Recognition of a Thermus helix-hairpin-helix protein by a minibinder

The target is a helix-hairpin-helix DNA-binding motif class 1 domain-containing protein from Thermus, or possibly one domain of it: MVLWLLAVLLAGGAALYPKLAPRPLEVEVLYRREAQEEVTGPLSLNQASLEELERLPGIGPTLARRIVENRPYQRVEDLLRVRGIGPATLERLRPYVRP

The starting design is a minibinder of 88 residues: SEEEEELEEFFLELMKVALIEFDEEKVEKAIEEYAKKHNVKIEYEGDFQEYPDERPVGFILRIGDRTFFLNGEYDLNKEKITYIIIEQ

Structure prediction before any mutation:
């Protein structure tokens, strides 16, 4: 646990150098979280709020925003036009969403 | 724990292979090698997309009884990988 805190501090310091050093590949891990599952009726892709969309399995803030930006949807399969949503994600979401 | 650290290293390796090499067959091979090494069953589904400025990728991994969603992207202009791990 203590080593984790040191890693966070070191990552903060690294943010000061983006313009001065040669650029090695940057890697940023944003979150690990366990989703709290609530069983509700299917969410409307056209009407759900960003917050409701973020509760969908595997949907973070970026994908939720893209879902809203690509409205309207006529069928669930229309999600495939959203950047970052492919067939695997569509099949994961299918039980939880409707147009 | 040591097992959790190995798992996190595995996820990082997967994201590098998927996003930098952009080779789904190598991703599947890395998953098979991890499953064999740790004697666990892994079910995998992944979405690979490529655009001029980014490569968004999404993985669903079921490792034993645990389910993980990994959503990531590689920004080709910044040469930066960002990903989120969600365990359900």
């Amino acid at each position: 646990m203590v080593l984790w805190l040191l890693a966070v501090l070191l990552a903060g310091g690294a943010a000061l150098y983006p313009k001065l050093a040669p650029r090695p590949l940057e890697v940023e891990v944003l979150y690990r979280r366990e989703a709290q599952e609530e069983v509700t009726g299917p969410l409307s892709l056209n009407q759900a709020s960003l917050e409701e969309l973020e509760r969908l399995p595997g949907i973070g803030p970026t994908l939720a925003r893209r879902i809203v930006e690509n409205r309207p949807y006529q069928r669930v399969e229309d999600l495939l036009r959203v950047r970052g949503i492919g067939p695997a994600t569509l099949e994961r979401l299918r039980p939880y969403v409707r147009p | 724990s040591e097992e959790e650290e190995e798992l996190e290293e595995f996820f990082l390796e997967l994201m590098k292979v998927a996003l930098i090499e952009f080779d789904e067959e190598k991703v599947e091979k890395a998953i098979e090698e991890y499953a064999k090494k740790h004697n666990v069953k892994i079910e995998y589904e992944g979405d690979f997309q490529e655009y001029p400025d980014e490569r968004p990728v999404g993985f669903i991994l079921r490792i034993g009884d645990r389910t993980f969603f990994l959503n990531g992207e590689y920004d080709l202009n910044k040469e930066k990988i960002t990903y989120i791990i969600i365990e359900q």

The site has two parts. One is an extended strand of the target, E26 to R33, whose backbone pairs with the binder's fourth strand. The other comprises the target's glycine-containing loops around G58 and G84 and their adjoining helices, bordered by the positive side chains of R66, R83 and R92. The binder's first three strands lie against this second surface.

All structures and binding outcomes described here are computed predictions, and none comes from an experiment. Each round introduces mutations into the best binder so far, called the baseline, and compares the variant with it.

Round 1. L12R replaces a leucine in the binder's first helix that rests against target V27. Relative to the baseline, the mutation is predicted to leave complex formation essentially unaffected. The arginine finds no lasting partner on the target, which suggests that the hydrophobic contact it removes contributes little. The starting design remains the baseline.

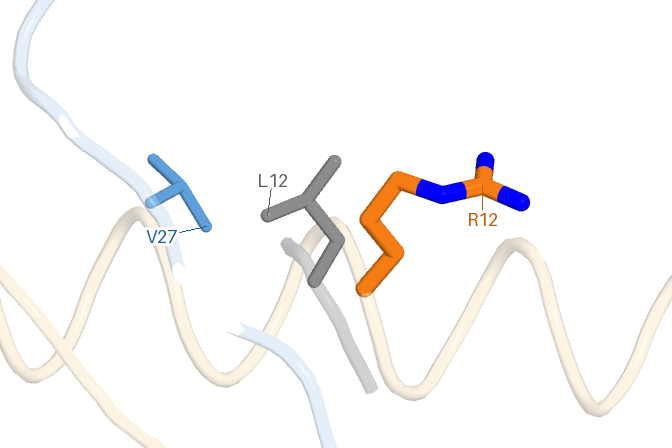
L12R is shown beside target V27, with the old side chain in gray, the new one in orange and the target in blue. Only one of the repeated predictions is pictured each time, with dashes for its possible hydrogen bonds; a bond that most other predictions lack is treated as absent in the text.

Round 2. Y51E removes a tyrosine that lies against target R83, and E79L changes a residue whose backbone pairs with target E26. The variant is predicted to bind less tightly than the baseline and is set aside. It has no reliable modelled position on the target. Glutamate might seem a natural partner for arginine, but it lacks the flat surface that tyrosine offers. That loss is a possible cause, although E79L could also be responsible.

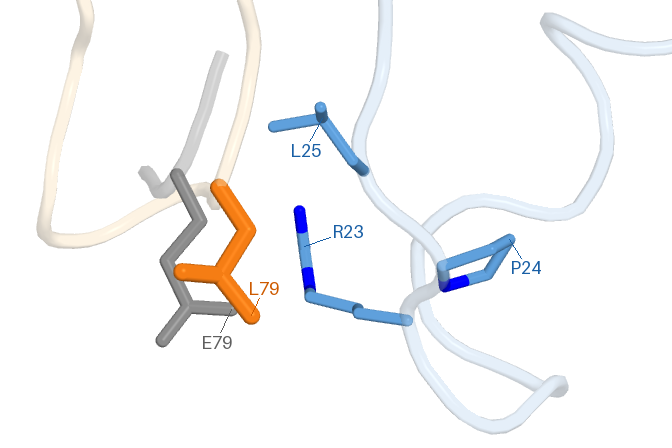
E79L is shown near target R23, P24 and L25, with the variant laid onto the earlier design's pose.

Round 3. Q49W, Y51W and I81K involve both parts of the site. Binder Q49 hydrogen-bonds to the backbone of target G84 and I85, binder Y51 meets target R83, and binder I81 touches target L25 while pairing with E26 and E28. In this binder, the combination reduces predicted binding and is dropped. Its contacts are uncertain. The tryptophans may crowd the target loop, or lysine may put charge against a nonpolar surface.

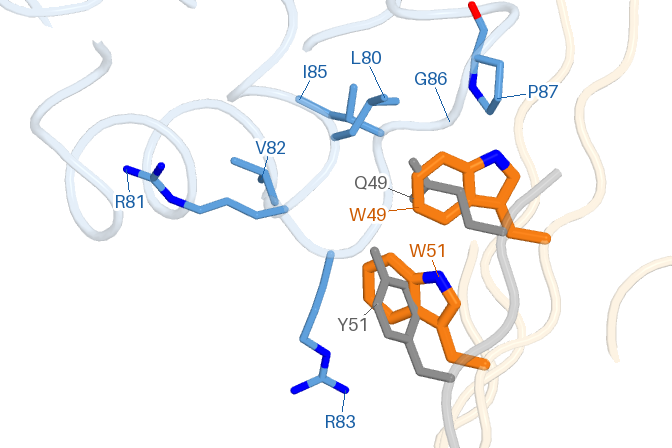
Q49W and Y51W are shown with target residues including R83, I85 and G86.

Round 4. E8P, Y51R and Y83F come together. Binder E8 only grazes target W4, binder Y51 lies against target R83, and binder Y83 contacts target V29 while pairing with the backbone of E28 and L30. So modified, the binder is expected to bind less readily, and the baseline stands. No dependable arrangement emerges. Proline could disturb the first helix and arginine could repel target R83, whereas phenylalanine can in principle preserve the backbone pairing.

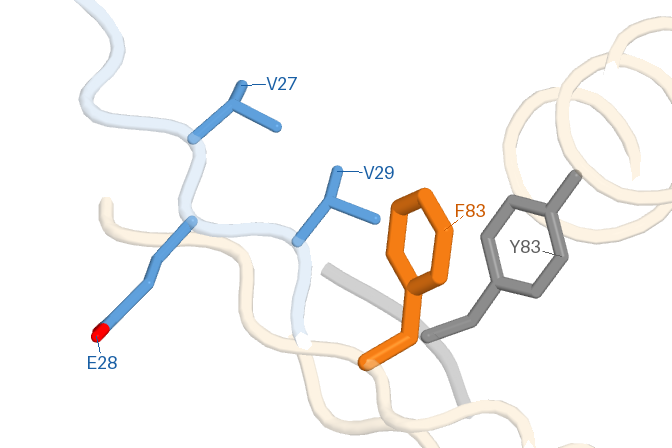
Y83F is shown alongside target V27, E28 and V29.

Round 5. P56D, F69I and I85V each alter a different strand. Binder P56 sits against target G84, binder F69 covers target P57, G58 and R92, and binder I85 brushes target V29, Y31 and R32. For this variant, computed binding deteriorates, and it is not kept. The model cannot place it with confidence. Loss of the broad aromatic contact at position 69 is one plausible cause, and a charge beside the target's glycine loop is another.

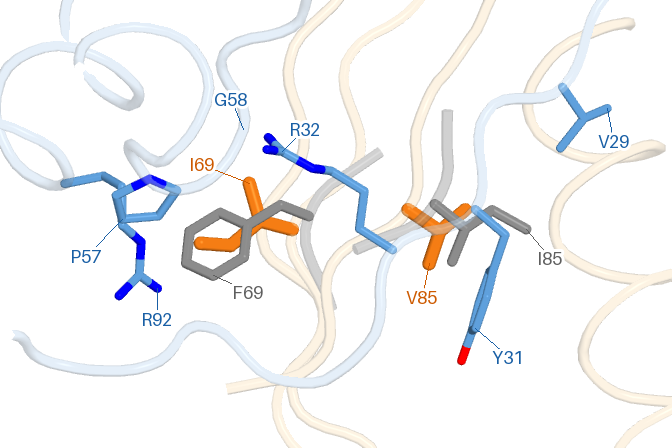
I85V and F69I are shown with target V29, Y31, R32, P57, G58 and R92.

Round 6. The mutations are D47H, Y51D and I60Y. Binder D47 hydrogen-bonds to the backbone of target G86, A88 and T89 and to the T89 side chain. Binder Y51 contacts target R83, and binder I60 contacts target A88 and R92. Predicted affinity falls relative to the baseline, which is retained. The new geometry is unresolved. Aspartate generally suits the exposed backbone amides at the start of a helix, so its removal from position 47 may matter, but this round does not isolate it.

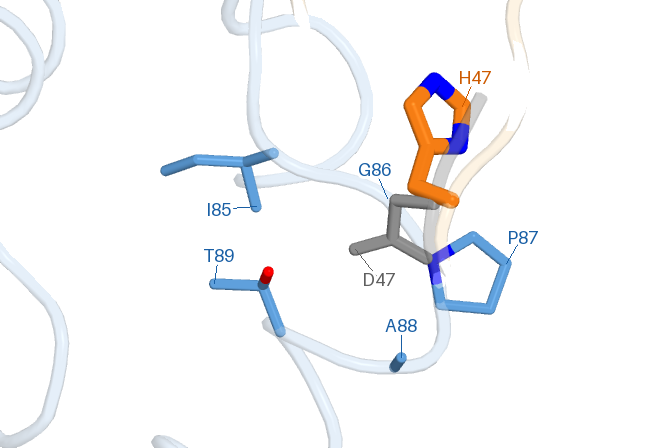
D47H is shown near target G86, A88 and T89, with the variant laid onto the earlier design's pose.

Round 7. L12F, Q49M and F69I replace the leucine beside target V27, the glutamine bonded to target G84 and I85, and the phenylalanine over target P57, G58 and R92. Relative to the baseline, they seem to disfavor complex formation in the model and are discarded. No trustworthy complex is available to inspect. Methionine cannot reproduce glutamine's amide hydrogen bonds, and F69I recurs from round 5, so both are reasonable suspects.

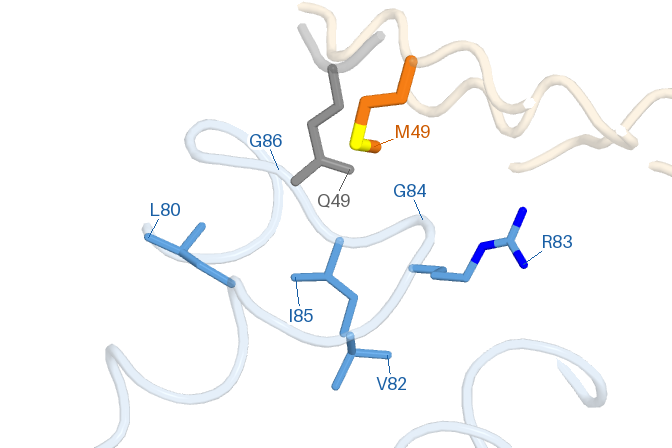
Q49M is shown by the target loop containing R83, G84, I85 and G86.

Round 8. I20Q, D53H and I85V change an isoleucine that meets target L25, an aspartate salt-bridged to target R83, and an isoleucine that skims target V29, Y31 and R32. The complex is predicted to be weaker than that of the baseline, and the mutations are left behind. With the binder's placement uncertain, the loss of a nonpolar contact or a charge pair is only a tentative explanation.

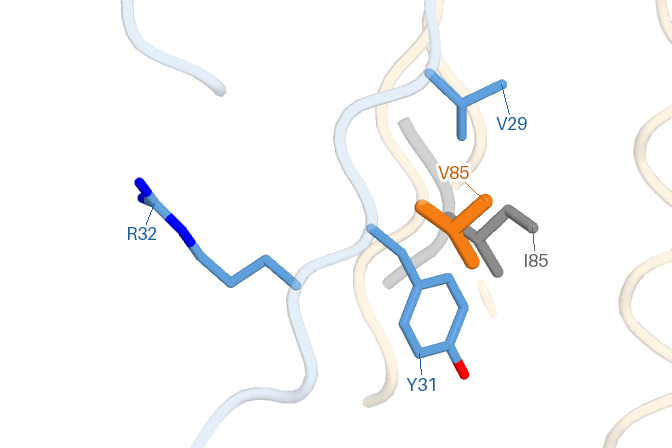
I85V is shown next to target V29, Y31 and R32.

Round 9. I86D replaces a fourth-strand isoleucine that leans on target G58. In this binder, the mutation boosts predicted binding. The aspartate forms a salt bridge with target R32, hydrogen-bonds to the G58 backbone and touches P57. Binder N71 gives up its own bond to target G58 and meets target L63, while binder K80 gains a salt bridge with target E26. A carboxylate probably suits this position because it engages the target's strand and loop at once. I86D enters the baseline.

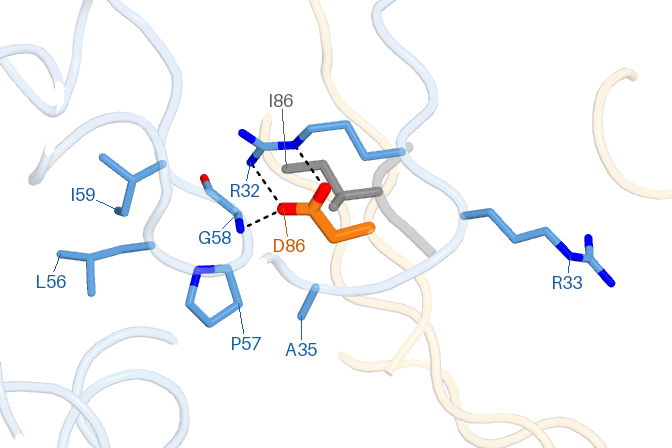
I86D is shown among target residues including R32, P57 and G58.

Round 10. P56I, F68G and E79R replace the proline against target G84, a phenylalanine in marginal contact with target Y31, and a glutamate that now only grazes target R23, L25 and E26. With these mutations, the binder is expected to bind much as before, and they are not adopted. Binder I56 touches target R83 and G84, and binder R79 contacts target L25 and bonds to the backbone of R23 and E26. Binder D47, however, loses its bonds to the target's G86 backbone and T89 side chain, so gains and losses may cancel.

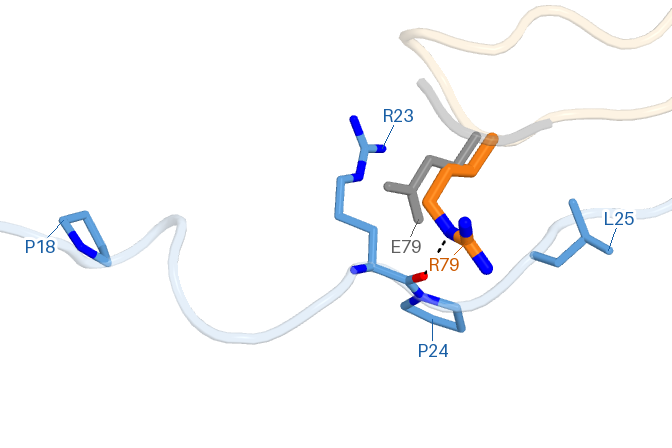
E79R is shown with target P18, R23, P24 and L25.

Round 11. E32D and E87P both replace glutamates. Binder E32 has no persistent target contact, whereas binder E87 hydrogen-bonds to target Y31, pairs with the backbone of R32 and A35, and forms a salt bridge with R33. Predicted binding persists about unchanged, and the baseline stays. The proline rests on target Y31 and R32, and the salt bridge from binder E73 to target R66 disappears. The lost polar contacts appear dispensable or readily compensated.

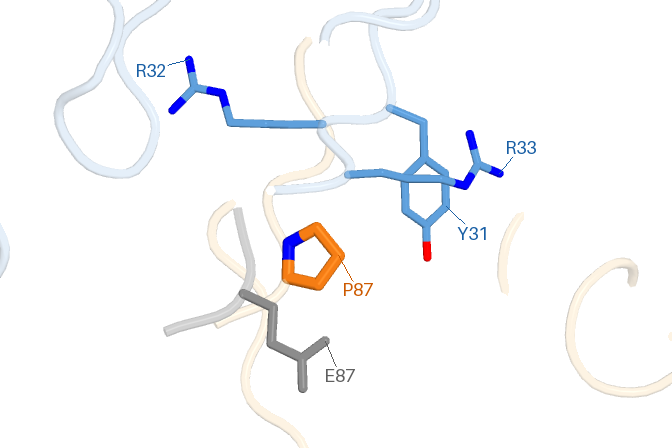
E87P is shown beside target Y31, R32 and R33.

Round 12. P56L and E73I replace the proline against target G84 and a glutamate that hydrogen-bonds to target T62 and pairs its charge with R66. Predicted affinity rises relative to the baseline. The leucine keeps the contact with target G84, the isoleucine lies against target T62, and binder Y74 reaches target L25, although binder D47 loses some hydrogen bonding. Nonpolar packing may be worth more here than exposed polar interactions that compete with water. Neither mutation can be credited alone, and both are carried forward.

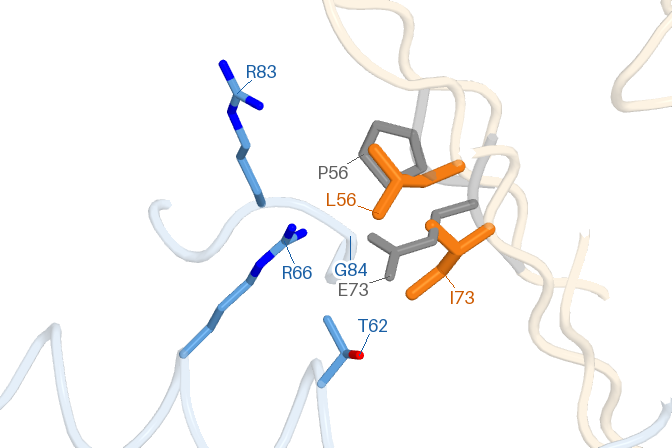
E73I and P56L are shown with target T62, R66, R83 and G84.

Round 13. D47W replaces the aspartate that nestles against target G86, P87 and A88 and bonds to the backbone of A88 and T89. Relative to the baseline, it is predicted to disfavor complex formation and is rejected. The tryptophan touches only target A88 and lacks those hydrogen bonds. Binder Q49 and I60 also lose their packing against target G84 and A88, respectively. This isolated change suggests that the start of the target helix prefers a small hydrogen-bond acceptor to a bulky ring.

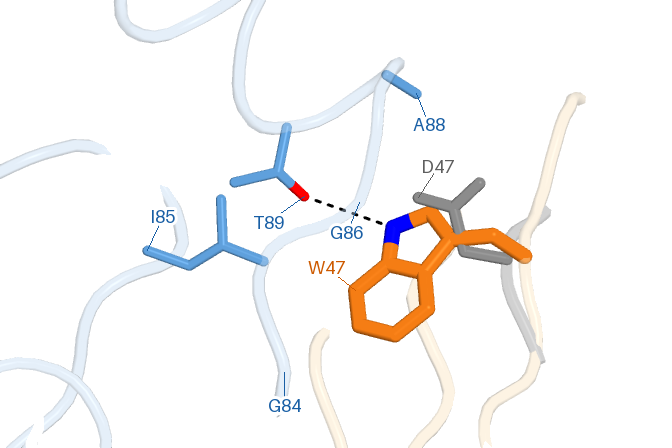
D47W is shown near target G86, A88 and T89, with the old binder laid onto the new pose.

Round 14. E87Q neutralizes a glutamate that, in the present baseline, pairs through its backbone with target R33. The variant is predicted to bind about as tightly as the baseline and is not retained. The glutamine makes only glancing contact with target R32, R33 and E34. As in round 11, a negative charge at this position seems unnecessary.

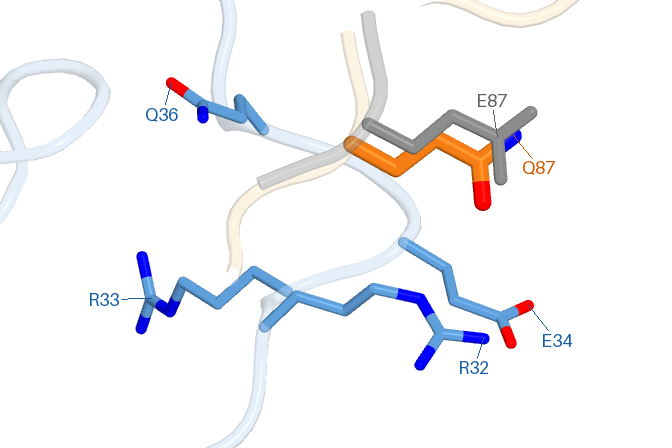
E87Q is shown with target R32, R33, E34 and Q36.

Round 15. E79N, I85V and E87D shorten side chains along the fourth strand. Binder E79 and E87 pair with the backbone of target E26 and R33, respectively, and binder I85 lightly touches target Y31, R32 and R33. In this binder, the set boosts predicted binding and joins the baseline. The asparagine keeps the pairing with target E26, contacts L25 and bonds to the R23 backbone. The valine pairs with target L30 and R32 and rests on Y31, while the aspartate also pairs with target R32. Fuller strand pairing is the likely benefit, though no single mutation is shown to cause it. I85V also appears in rounds 5 and 8, so those losses may reflect its companions or the earlier baseline.

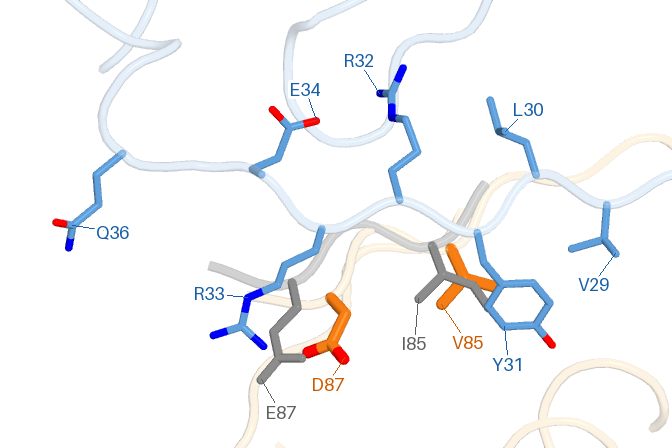
I85V and E87D are shown along the target segment containing L30, Y31, R32 and R33.

Round 16. I81Y and T82Y alter neighbors in the same strand. Binder I81 fits against target L25 and V27 and pairs with E26 and E28, while binder T82 scarcely meets target E28. With both tyrosines, the binder is expected to bind far less readily, and the baseline is kept. Binder Y81 loses target L25 and the bond to E26, although binder Y82 contacts target E28 and bonds to T62. Farther along, the backbone bonds from binder V85 to target L30 and from binder D87 to target R32 vanish. The added bulk of either or both rings probably pries the strands apart.

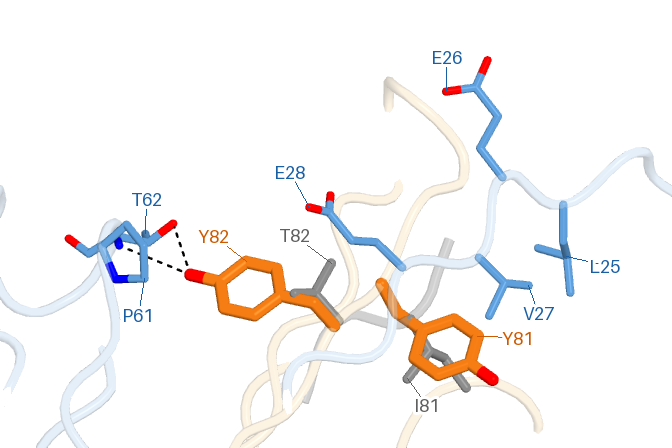
I81Y and T82Y are shown with target L25, E26, V27, E28, P61 and T62.

Round 17. E8R reverses the charge of a helix residue now lying against target Y31, and D87E lengthens a residue paired with the backbone of target R32. For this variant, modelled binding remains about the same, and neither mutation is kept. The arginine still meets target Y31, and the glutamate preserves the pairing while adding a salt bridge to target R33. That bridge apparently brings little, in keeping with the earlier tolerance at position 87.

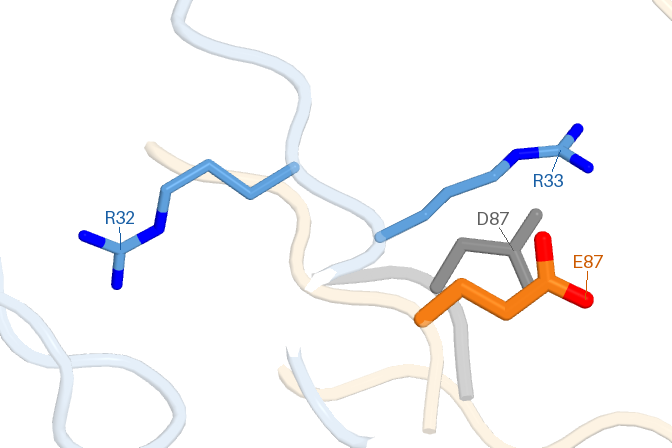
D87E is shown beside target R32 and R33.

The best design is the baseline established in round 15, which carries P56L, E73I, E79N, I85V, I86D and E87D. It is predicted to bind far better than the starting design, and its interface is modelled with confidence.

Its sequence is: SEEEEELEEFFLELMKVALIEFDEEKVEKAIEEYAKKHNVKIEYEGDFQEYPDERLVGFILRIGDRTFFLNGIYDLNKNKITYIVDDQ

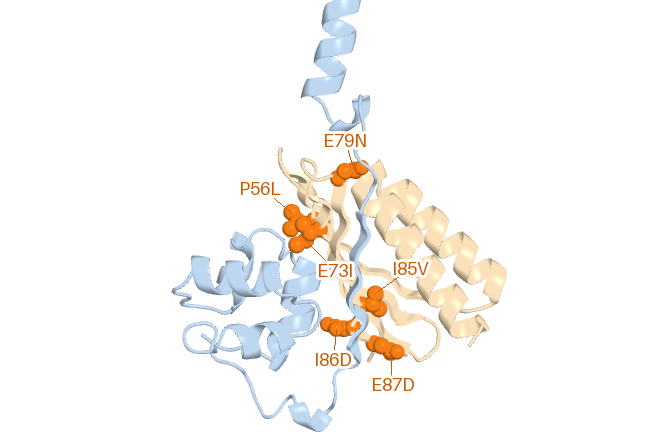
The whole final complex is shown with the target in pale blue, the binder in pale orange and the side chains that differ from the start as orange spheres.

The predictions favor a binder whose fourth strand pairs closely with the target backbone from E26 to R32. Compact side chains suit this pairing: isoleucine at binder position 81 against target L25 and V27, together with the set of N79, V85 and D87. The clearest individual gain comes from aspartate at binder position 86, which links target R32 to the G58 backbone.

Across the loops, the predictions favor aspartate at binder position 47, facing the backbone of target A88 and T89, and aliphatic side chains at positions 56 and 73, taken as a pair, against target G84 and T62. They also support keeping the binder's amide at Q49, its aromatic rings at Y51 and F69, and its acid at D53 near target R83, although that evidence comes only from combined mutations. Binder positions 12 and 87 tolerate the replacements tried. The changes to avoid are a bulky ring at position 47 and paired rings at 81 and 82, both of which cost modelled hydrogen bonds to the target's backbone.